Target, a DUF1652 domain-containing protein: MFPLLQLCQIVESGFYPLSCTCTVNPDGSLRVTIIDPESGRVKLLITGVSTATLTSVRETANFIGELRTELKAGRRAFAG

Starting antibody Fv (each chain numbered sequentially; H: marks heavy-chain residues, L: light-chain residues, and target residues have no prefix): VH: QVQLQESGPGLVKPSETLSLTCTVSGFPINDYLWHWVRQAPGKGLEWLGVIYGKIYTNYNTPFTSRLTISVDTSKNQFSLKLSSVTAADTAVYYCARGGGKTLVHWGQGTLVTVSS VL: EIVLTQSPDFQSVTPKEKVTITCRASQSVGKHLHWYQQKPDQSPKLLIKHISQLMSGIPSRFSGSGSGTDFTLTINSLEAEDAATYYCQQYNGNTITFGQGTKLEIK

Computed backbone of the complex, before any changes:
Amino acid sequence: MFPLLQLCQIVESGFYPLSCTCTVNPDGSLRVTIIDPESGRVKLLITGVSTATLTSVRETANFIGELRTELKAGRRAFAG
Amino acid sequence: QVQLQESGPGLVKPSETLSLTCTVSGFPINDYLWHWVRQAPGKGLEWLGVIYGKIYTNYNTPFTSRLTISVDTSKNQFSLKLSSVTAADTAVYYCARGGGKTLVHWGQGTLVTVSS
Amino acid sequence: EIVLTQSPDFQSVTPKEKVTITCRASQSVGKHLHWYQQKPDQSPKLLIKHISQLMSGIPSRFSGSGSGTDFTLTINSLEAEDAATYYCQQYNGNTITFGQGTKLEIK
């Protein structure tokens, strides 16, 4: 089982050169915030991410890959 | 050039709702994190909460039952409503633009007095 | 909640002296410790982010240091315009907290 601190550190490392902050919410879910470090502009913010499936290095890498795909496709998180 | 400007009534009666608006120029409202901070006269800074678009809000724990922060994209504004106010809510209220983990640009602040 | 305790609360200092302000966190805040200056009747201004990174336009007489729970803001050779209240701020979780402030006055 992944410690939540280690999980957040892994997620935070996945988005260079963008700045990523991974925070654990009170209910144990994650908030991931990705910003342009120069301007502070938010590139992607996702909250309420379940950790139930983030139990291995491979699953965490898949999650990072999914977020990278969302970033490359453009900002879609505010679909309404 | 002014980037953030607070506006709203300077006097609010006890038990009523304090309502403030921050008008932002030069920064699209949905692209940044936005904060409210207050400062009671002669006291320190107290963070109230943060908003990002219509996706995310978070409030400081003492305020979770009374505080609502919202955005108005068409006017490039974000707003604060604080219900059931008392004299303890008398303060200068600041809006601020987030820089990730910091508050990089602050409005001038507006004094709100809660008095009968 | 992470509590930030600043020391001293108030200090009267002579120009050109070195000033040290401390900020102690109730638990580790990592790199997420920042410093603000608030001059009388003005809004706060971000001086230093992430412990030691001076913001653009901030004089080099300001510096920050520390790690874990213990942090220091230093002003080398204080100038008259540095009379202000200084706040530390953390954001190592879901909420922001500020220290109670340190007021500097010039003799």

All structures and binding outcomes here are computed predictions, not measurements.

## Mutant 1

Problem: What does H:G99Y/L:Y91D do to the starting design?

Solution: Computed binding goes up, and this mutant becomes the baseline. In CDR-H3, H:G99 only grazes I35, whereas tyrosine lies against loop residues E38, S39 and G40 and hydrogen-bonds to the E38 backbone. L:D91 makes no lasting contact, so the tyrosine is the likelier contributor, though neither mutation is tested alone.

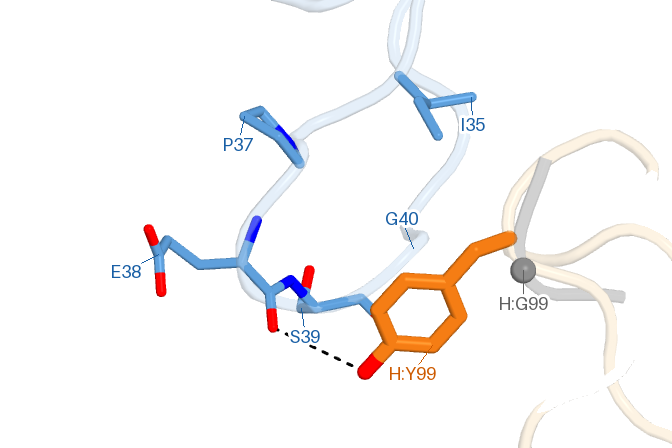
H:G99Y beside I35 and P37 to G40, with the old side chain gray, the new one orange and target residues blue. Here and below, any dashes link polar atoms that lie close in one sampled model; only those that persist from model to model count as bonds in the text.

## Mutant 2

Problem: How does L:N94H fare in CDR-L3?

Solution: It is predicted to be tolerated, and the baseline stays. Histidine rests on P26 as asparagine does, and losing the hydrogen bond to R31 has little apparent cost.

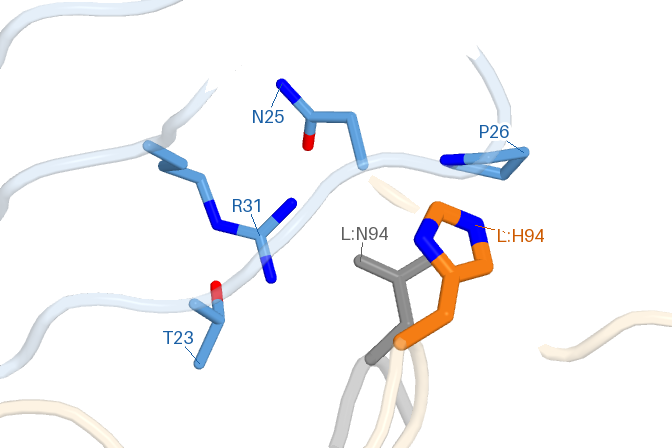
L:N94H near P26 and R31.

## Mutant 3

Problem: What follows from exchanging aromatic rings in H:Y32H/H:Y99F?

Solution: Predicted affinity is lower. In CDR-H1, H:H32 stays against R41 but trades packing on G40 for a hydrogen bond to its backbone. H:F99, lacking a hydroxyl, loses the hydrogen bond and packing with E38, which may explain part of the decline.

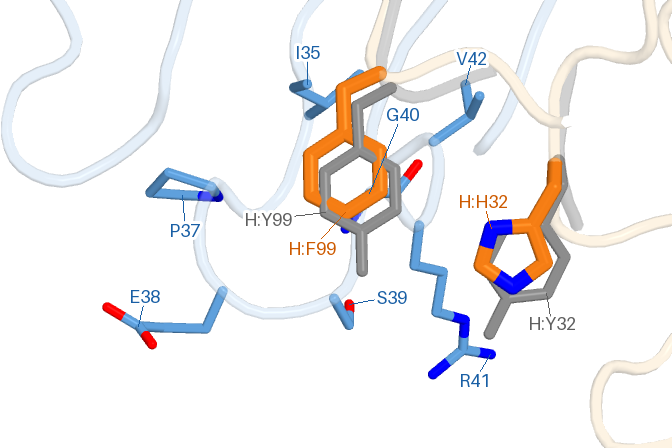
H:Y32H/H:Y99F along P37 to V42.

## Mutant 4

Problem: How does H:Y32E/H:N58Q compare with the baseline?

Solution: It is strongly disfavored by the calculation. In the baseline, H:Y32 lies against G40 and R41, while H:N58 just brushes R31. The mutant cannot be placed reliably, so its contacts are unknown; glutamate may be a poor substitute for a flat ring, even beside arginine.

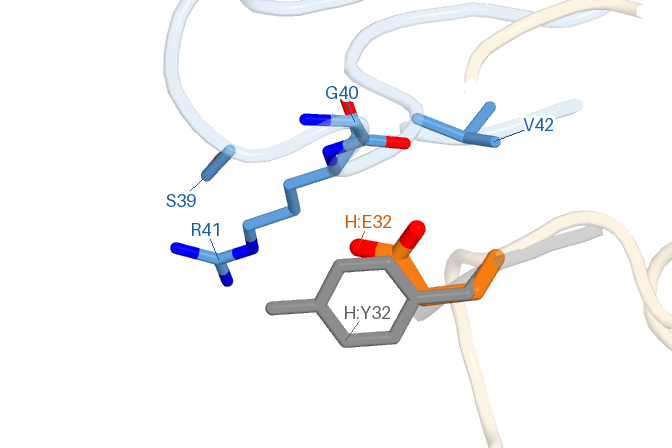
H:Y32E overlaid on the baseline pose near G40 and R41.

## Mutant 5

Problem: What is the effect of H:N58W/H:K101L?

Solution: Computed binding is about level, so neither mutation is kept. Tryptophan in CDR-H2 turns a marginal contact with R31 into packing, and leucine removes a positive charge near that arginine. Both look chemically sensible, and the contacts do not explain the lack of gain.

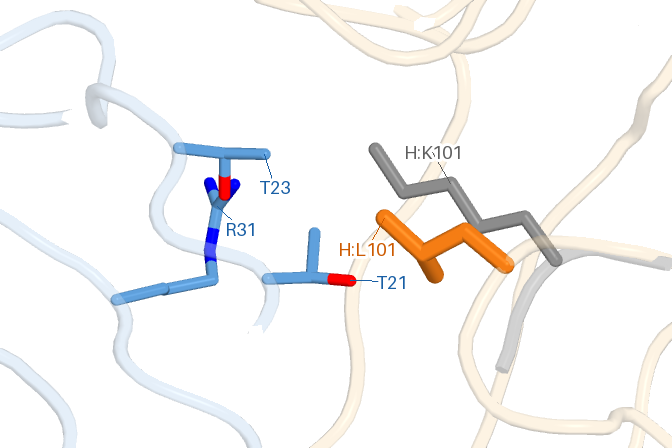
H:K101L near T21, T23 and R31.

## Mutant 6

Problem: What happens with H:N30Q/H:D31G in CDR-H1?

Solution: Predicted affinity is much lower. Glycine keeps the backbone hydrogen bond with V42 but gives up aspartate's packing on R41 and salt bridges with R41 and R76. H:Y99 also loses its bond to E38. H:30 is peripheral before and after, so the missing acid is the likelier cause.

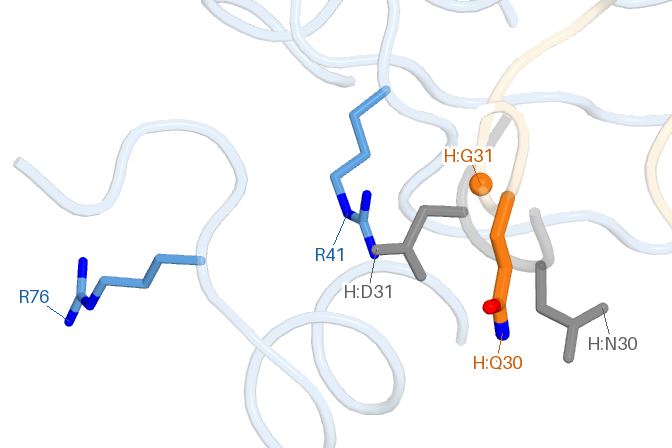
H:N30Q/H:D31G beside R41 and R76.

## Mutant 7

Problem: Where does H:L33A leave the design?

Solution: It is predicted to be severely damaging. This CDR-H1 leucine sits against V42, and the alanine mutant has no dependable pose. A methyl group is probably too short to preserve that hydrophobic contact or support the antibody's loop.

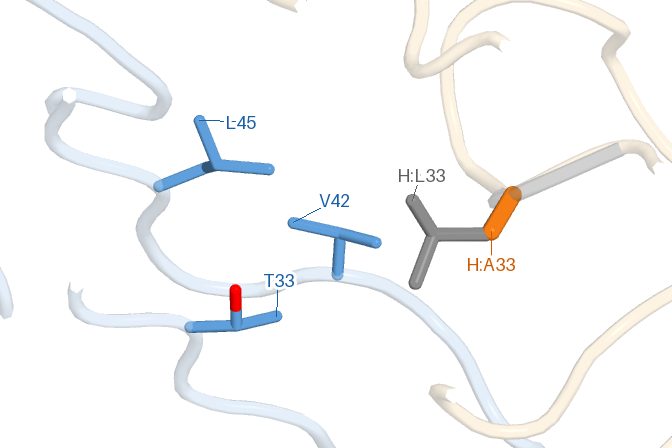
H:L33A overlaid on the baseline pose near T33, V42 and L45.

## Mutant 8

Problem: What does H:Y32E/H:Y52I do?

Solution: Computed binding goes down sharply, with no trustworthy pose to inspect. The baseline's H:Y32 covers G40 and R41, and H:Y52 in CDR-H2 covers V42 and L45. Lost aromatic packing is a plausible cause, but H:Y32E also appears in mutant 4, so isoleucine's own effect is unknown.

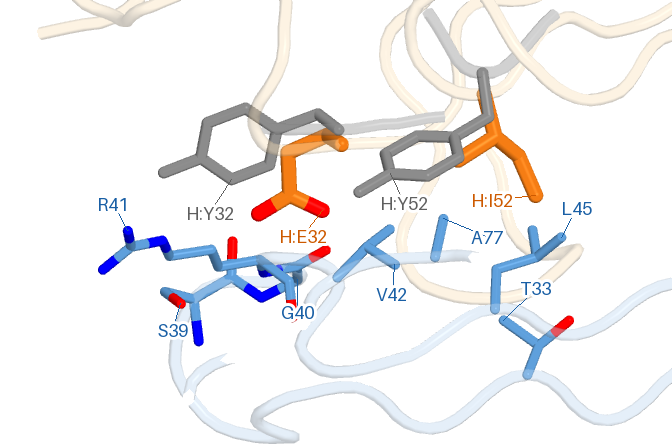
H:Y32E/H:Y52I overlaid on the baseline pose near G40, R41, V42 and L45.

## Mutant 9

Problem: How does H:I55R/L:N94H fare?

Solution: The pair is favored by the calculation and joins the baseline. In CDR-H2, H:R55 gives up isoleucine's contact with A77 and finds no stable partner. L:H94 stays on P26 and bonds to R31 through its own backbone. Since L:N94H alone is neutral, the gain seems to need H:I55R, though the contacts do not show why.

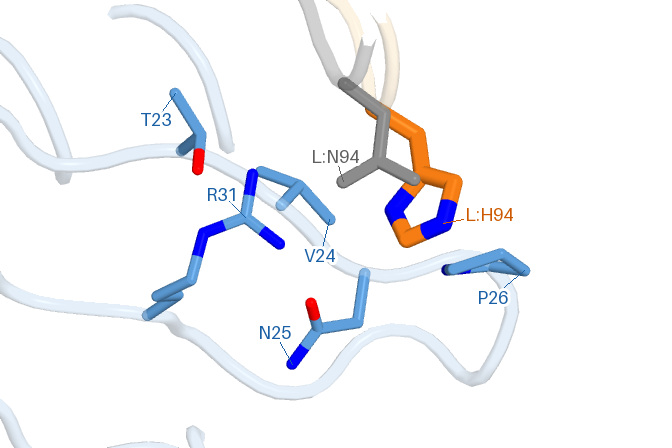
L:N94H beside T23 to P26 and R31.

## Mutant 10

Problem: What comes of H:Y56K/H:Y99L?

Solution: Predicted affinity is lower. H:K56 keeps L45 but loses tyrosine's packing and hydrogen bond with R31, a residue that may repel lysine. H:L99 meets I35 instead of P37 to G40, and its side chain cannot bond to that loop's backbone. Either loss could matter.

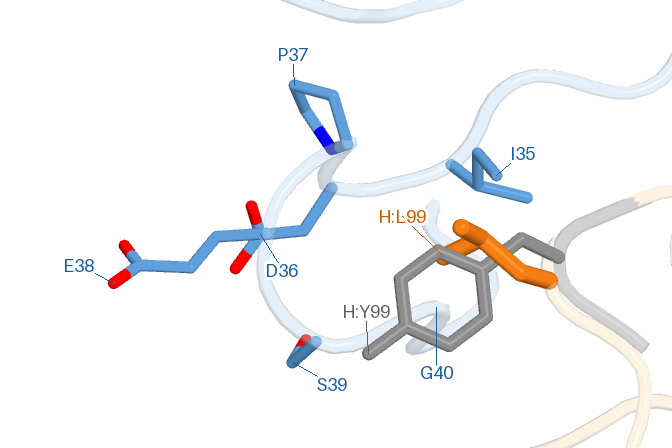
H:Y99L beside I35 to G40.

## Mutant 11

Problem: What does L:G93N/L:H94W change?

Solution: Computed binding goes down. L:93 remains at the margin near T23, while L:W94 covers N25 and P26 but loses the backbone bond to R31. H:Y56 also parts from R31, suggesting that added bulk in CDR-L3 disturbs the contacts around this arginine.

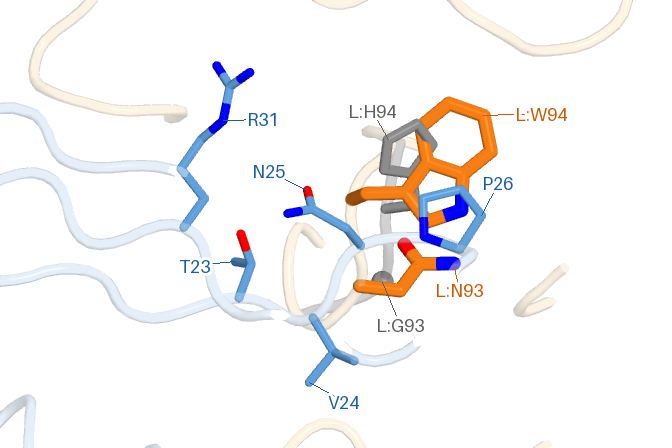
L:G93N/L:H94W near T23 to P26 and R31.

## Mutant 12

Problem: How does the design respond to H:N30W/H:G53L?

Solution: The calculation strongly disfavors it. Neither position holds the target before or after, yet H:R97 and H:Y99 lose their bonds to the S39 and E38 backbones, respectively. The larger side chains may act indirectly by reshaping the heavy-chain loops.

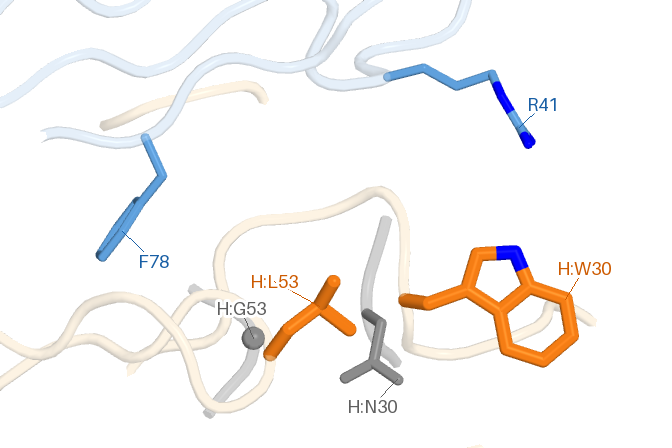
H:N30W/H:G53L with R41 and F78.

## Mutant 13

Problem: What is the result of H:D31W/L:H32Q?

Solution: The pair is predicted to be damaging. H:W31 retains the R41 packing and V42 backbone bond but cannot form a salt bridge. In CDR-L1, glutamine loses histidine's hydrogen bond to E12, and H:Y56 leaves R31. Any of these polar losses may contribute.

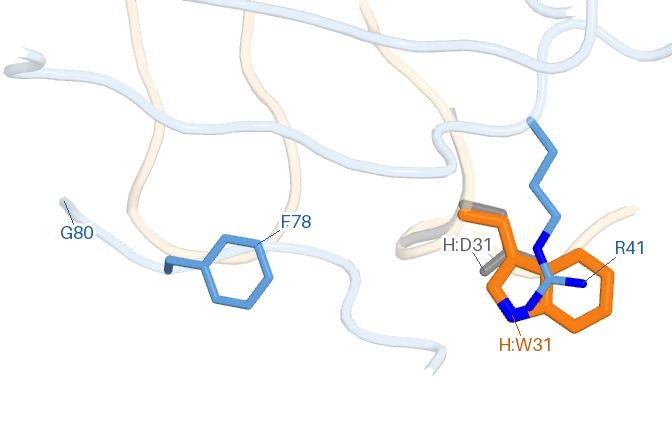
H:D31W near R41, F78 and G80.

## Mutant 14

Problem: And what of H:D31E/L:S28R?

Solution: Predicted affinity is essentially unchanged, and the baseline stays. Glutamate preserves the R41 salt bridge and V42 backbone bond, suggesting that either acid serves, although H:Y56 and L:H94 lose their bonds to R31. L:S28 only skims target L5, and arginine there finds no regular partner.

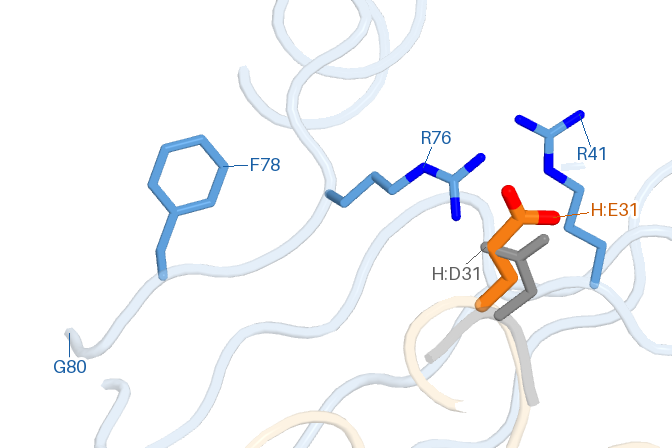
H:D31E near R41 and R76.

## Mutant 15

Problem: What happens with H:N30S/L:G30R?

Solution: Computed binding goes up, and both mutations enter the baseline. Where L:G30 hardly reaches Q9, arginine forms a salt bridge with E12 on the target's helix and a hydrogen bond to the C22 backbone. H:S30 adds a bond from its backbone to R76, while H:Y56 loses R31. The new charge pair plausibly helps, but its share is not isolated.

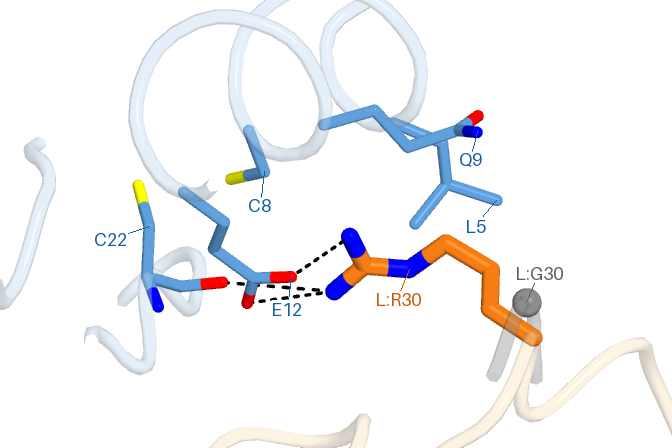
L:G30R near Q9, E12 and C22.

## Mutant 16

Problem: What does H:K101N do in CDR-H3?

Solution: Predicted affinity is higher, making this the baseline. Lysine only grazes T23 and asparagine has no persistent contact, but H:Y56 and L:H94 regain their hydrogen bonds to R31. A small polar residue may let them settle around that arginine. Charge removal may not be the whole reason, since H:K101L brings no gain alongside H:N58W.

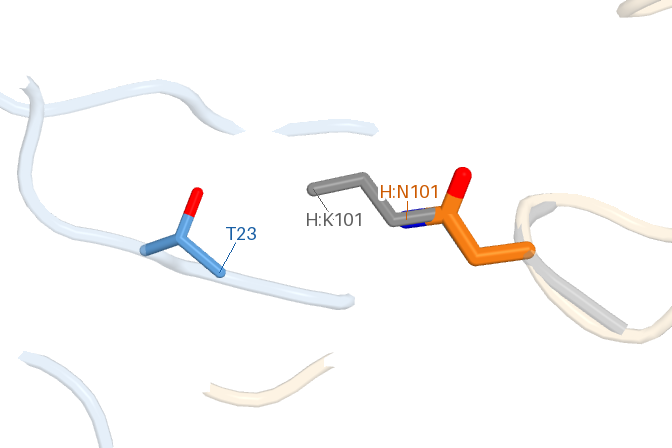
H:K101N near T23.

## Mutant 17

Problem: How does H:Y56W compare?

Solution: It is predicted to be tolerated, without a gain, and is not kept. Tryptophan covers R31, L45 and F78 as tyrosine does, but lacks the R31 hydrogen bond. Aromatic packing therefore seems more important here than the hydroxyl.

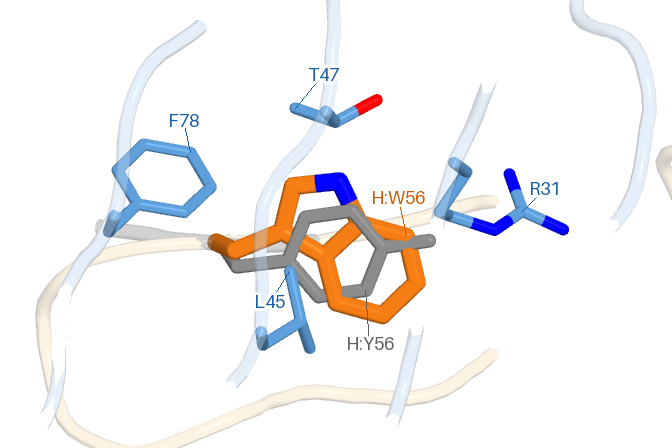
H:Y56W among R31, L45, T47 and F78.

## What the predictions favor

The best design is mutant 16, carrying H:N30S/H:I55R/H:G99Y/H:K101N/L:G30R/L:Y91D/L:N94H, with a confidently modeled interface and predicted affinity far above the start.

Its sequence: VH: QVQLQESGPGLVKPSETLSLTCTVSGFPISDYLWHWVRQAPGKGLEWLGVIYGKRYTNYNTPFTSRLTISVDTSKNQFSLKLSSVTAADTAVYYCARGYGNTLVHWGQGTLVTVSS VL: EIVLTQSPDFQSVTPKEKVTITCRASQSVRKHLHWYQQKPDQSPKLLIKHISQLMSGIPSRFSGSGSGTDFTLTINSLEAEDAATYYCQQDNGHTITFGQGTKLEIK

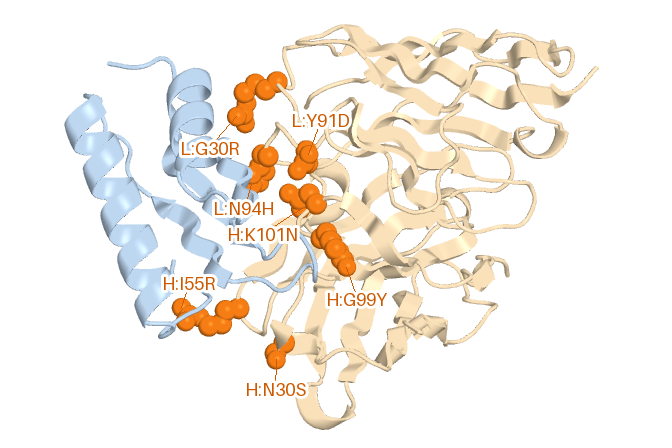
The final complex, with the target pale blue, the binder pale orange and side chains that differ from the start as orange spheres.

Along the target's P37 to V42 loop, the predictions favor tyrosine at H:99 for packing and backbone hydrogen bonds, tyrosine at H:32, leucine at H:33 and an acid at H:31 facing R41, with H:R97 bonding to the S39 backbone. Aromatic rings at H:52 and H:56 cover the hydrophobic L45 and F78. Around R31, the favored arrangement has H:Y56 and L:H94 in contact and a small, neutral asparagine at H:101. At E12, L:R30 supplies an opposite charge and L:H32 a hydrogen bond.

The calculations argue against shortening H:L33 to alanine. On the less direct evidence of paired mutations, they also discourage removing the H:31 acid, replacing interface tyrosines with nonaromatic residues, and adding bulk at H:30/H:53 or L:93/L:94.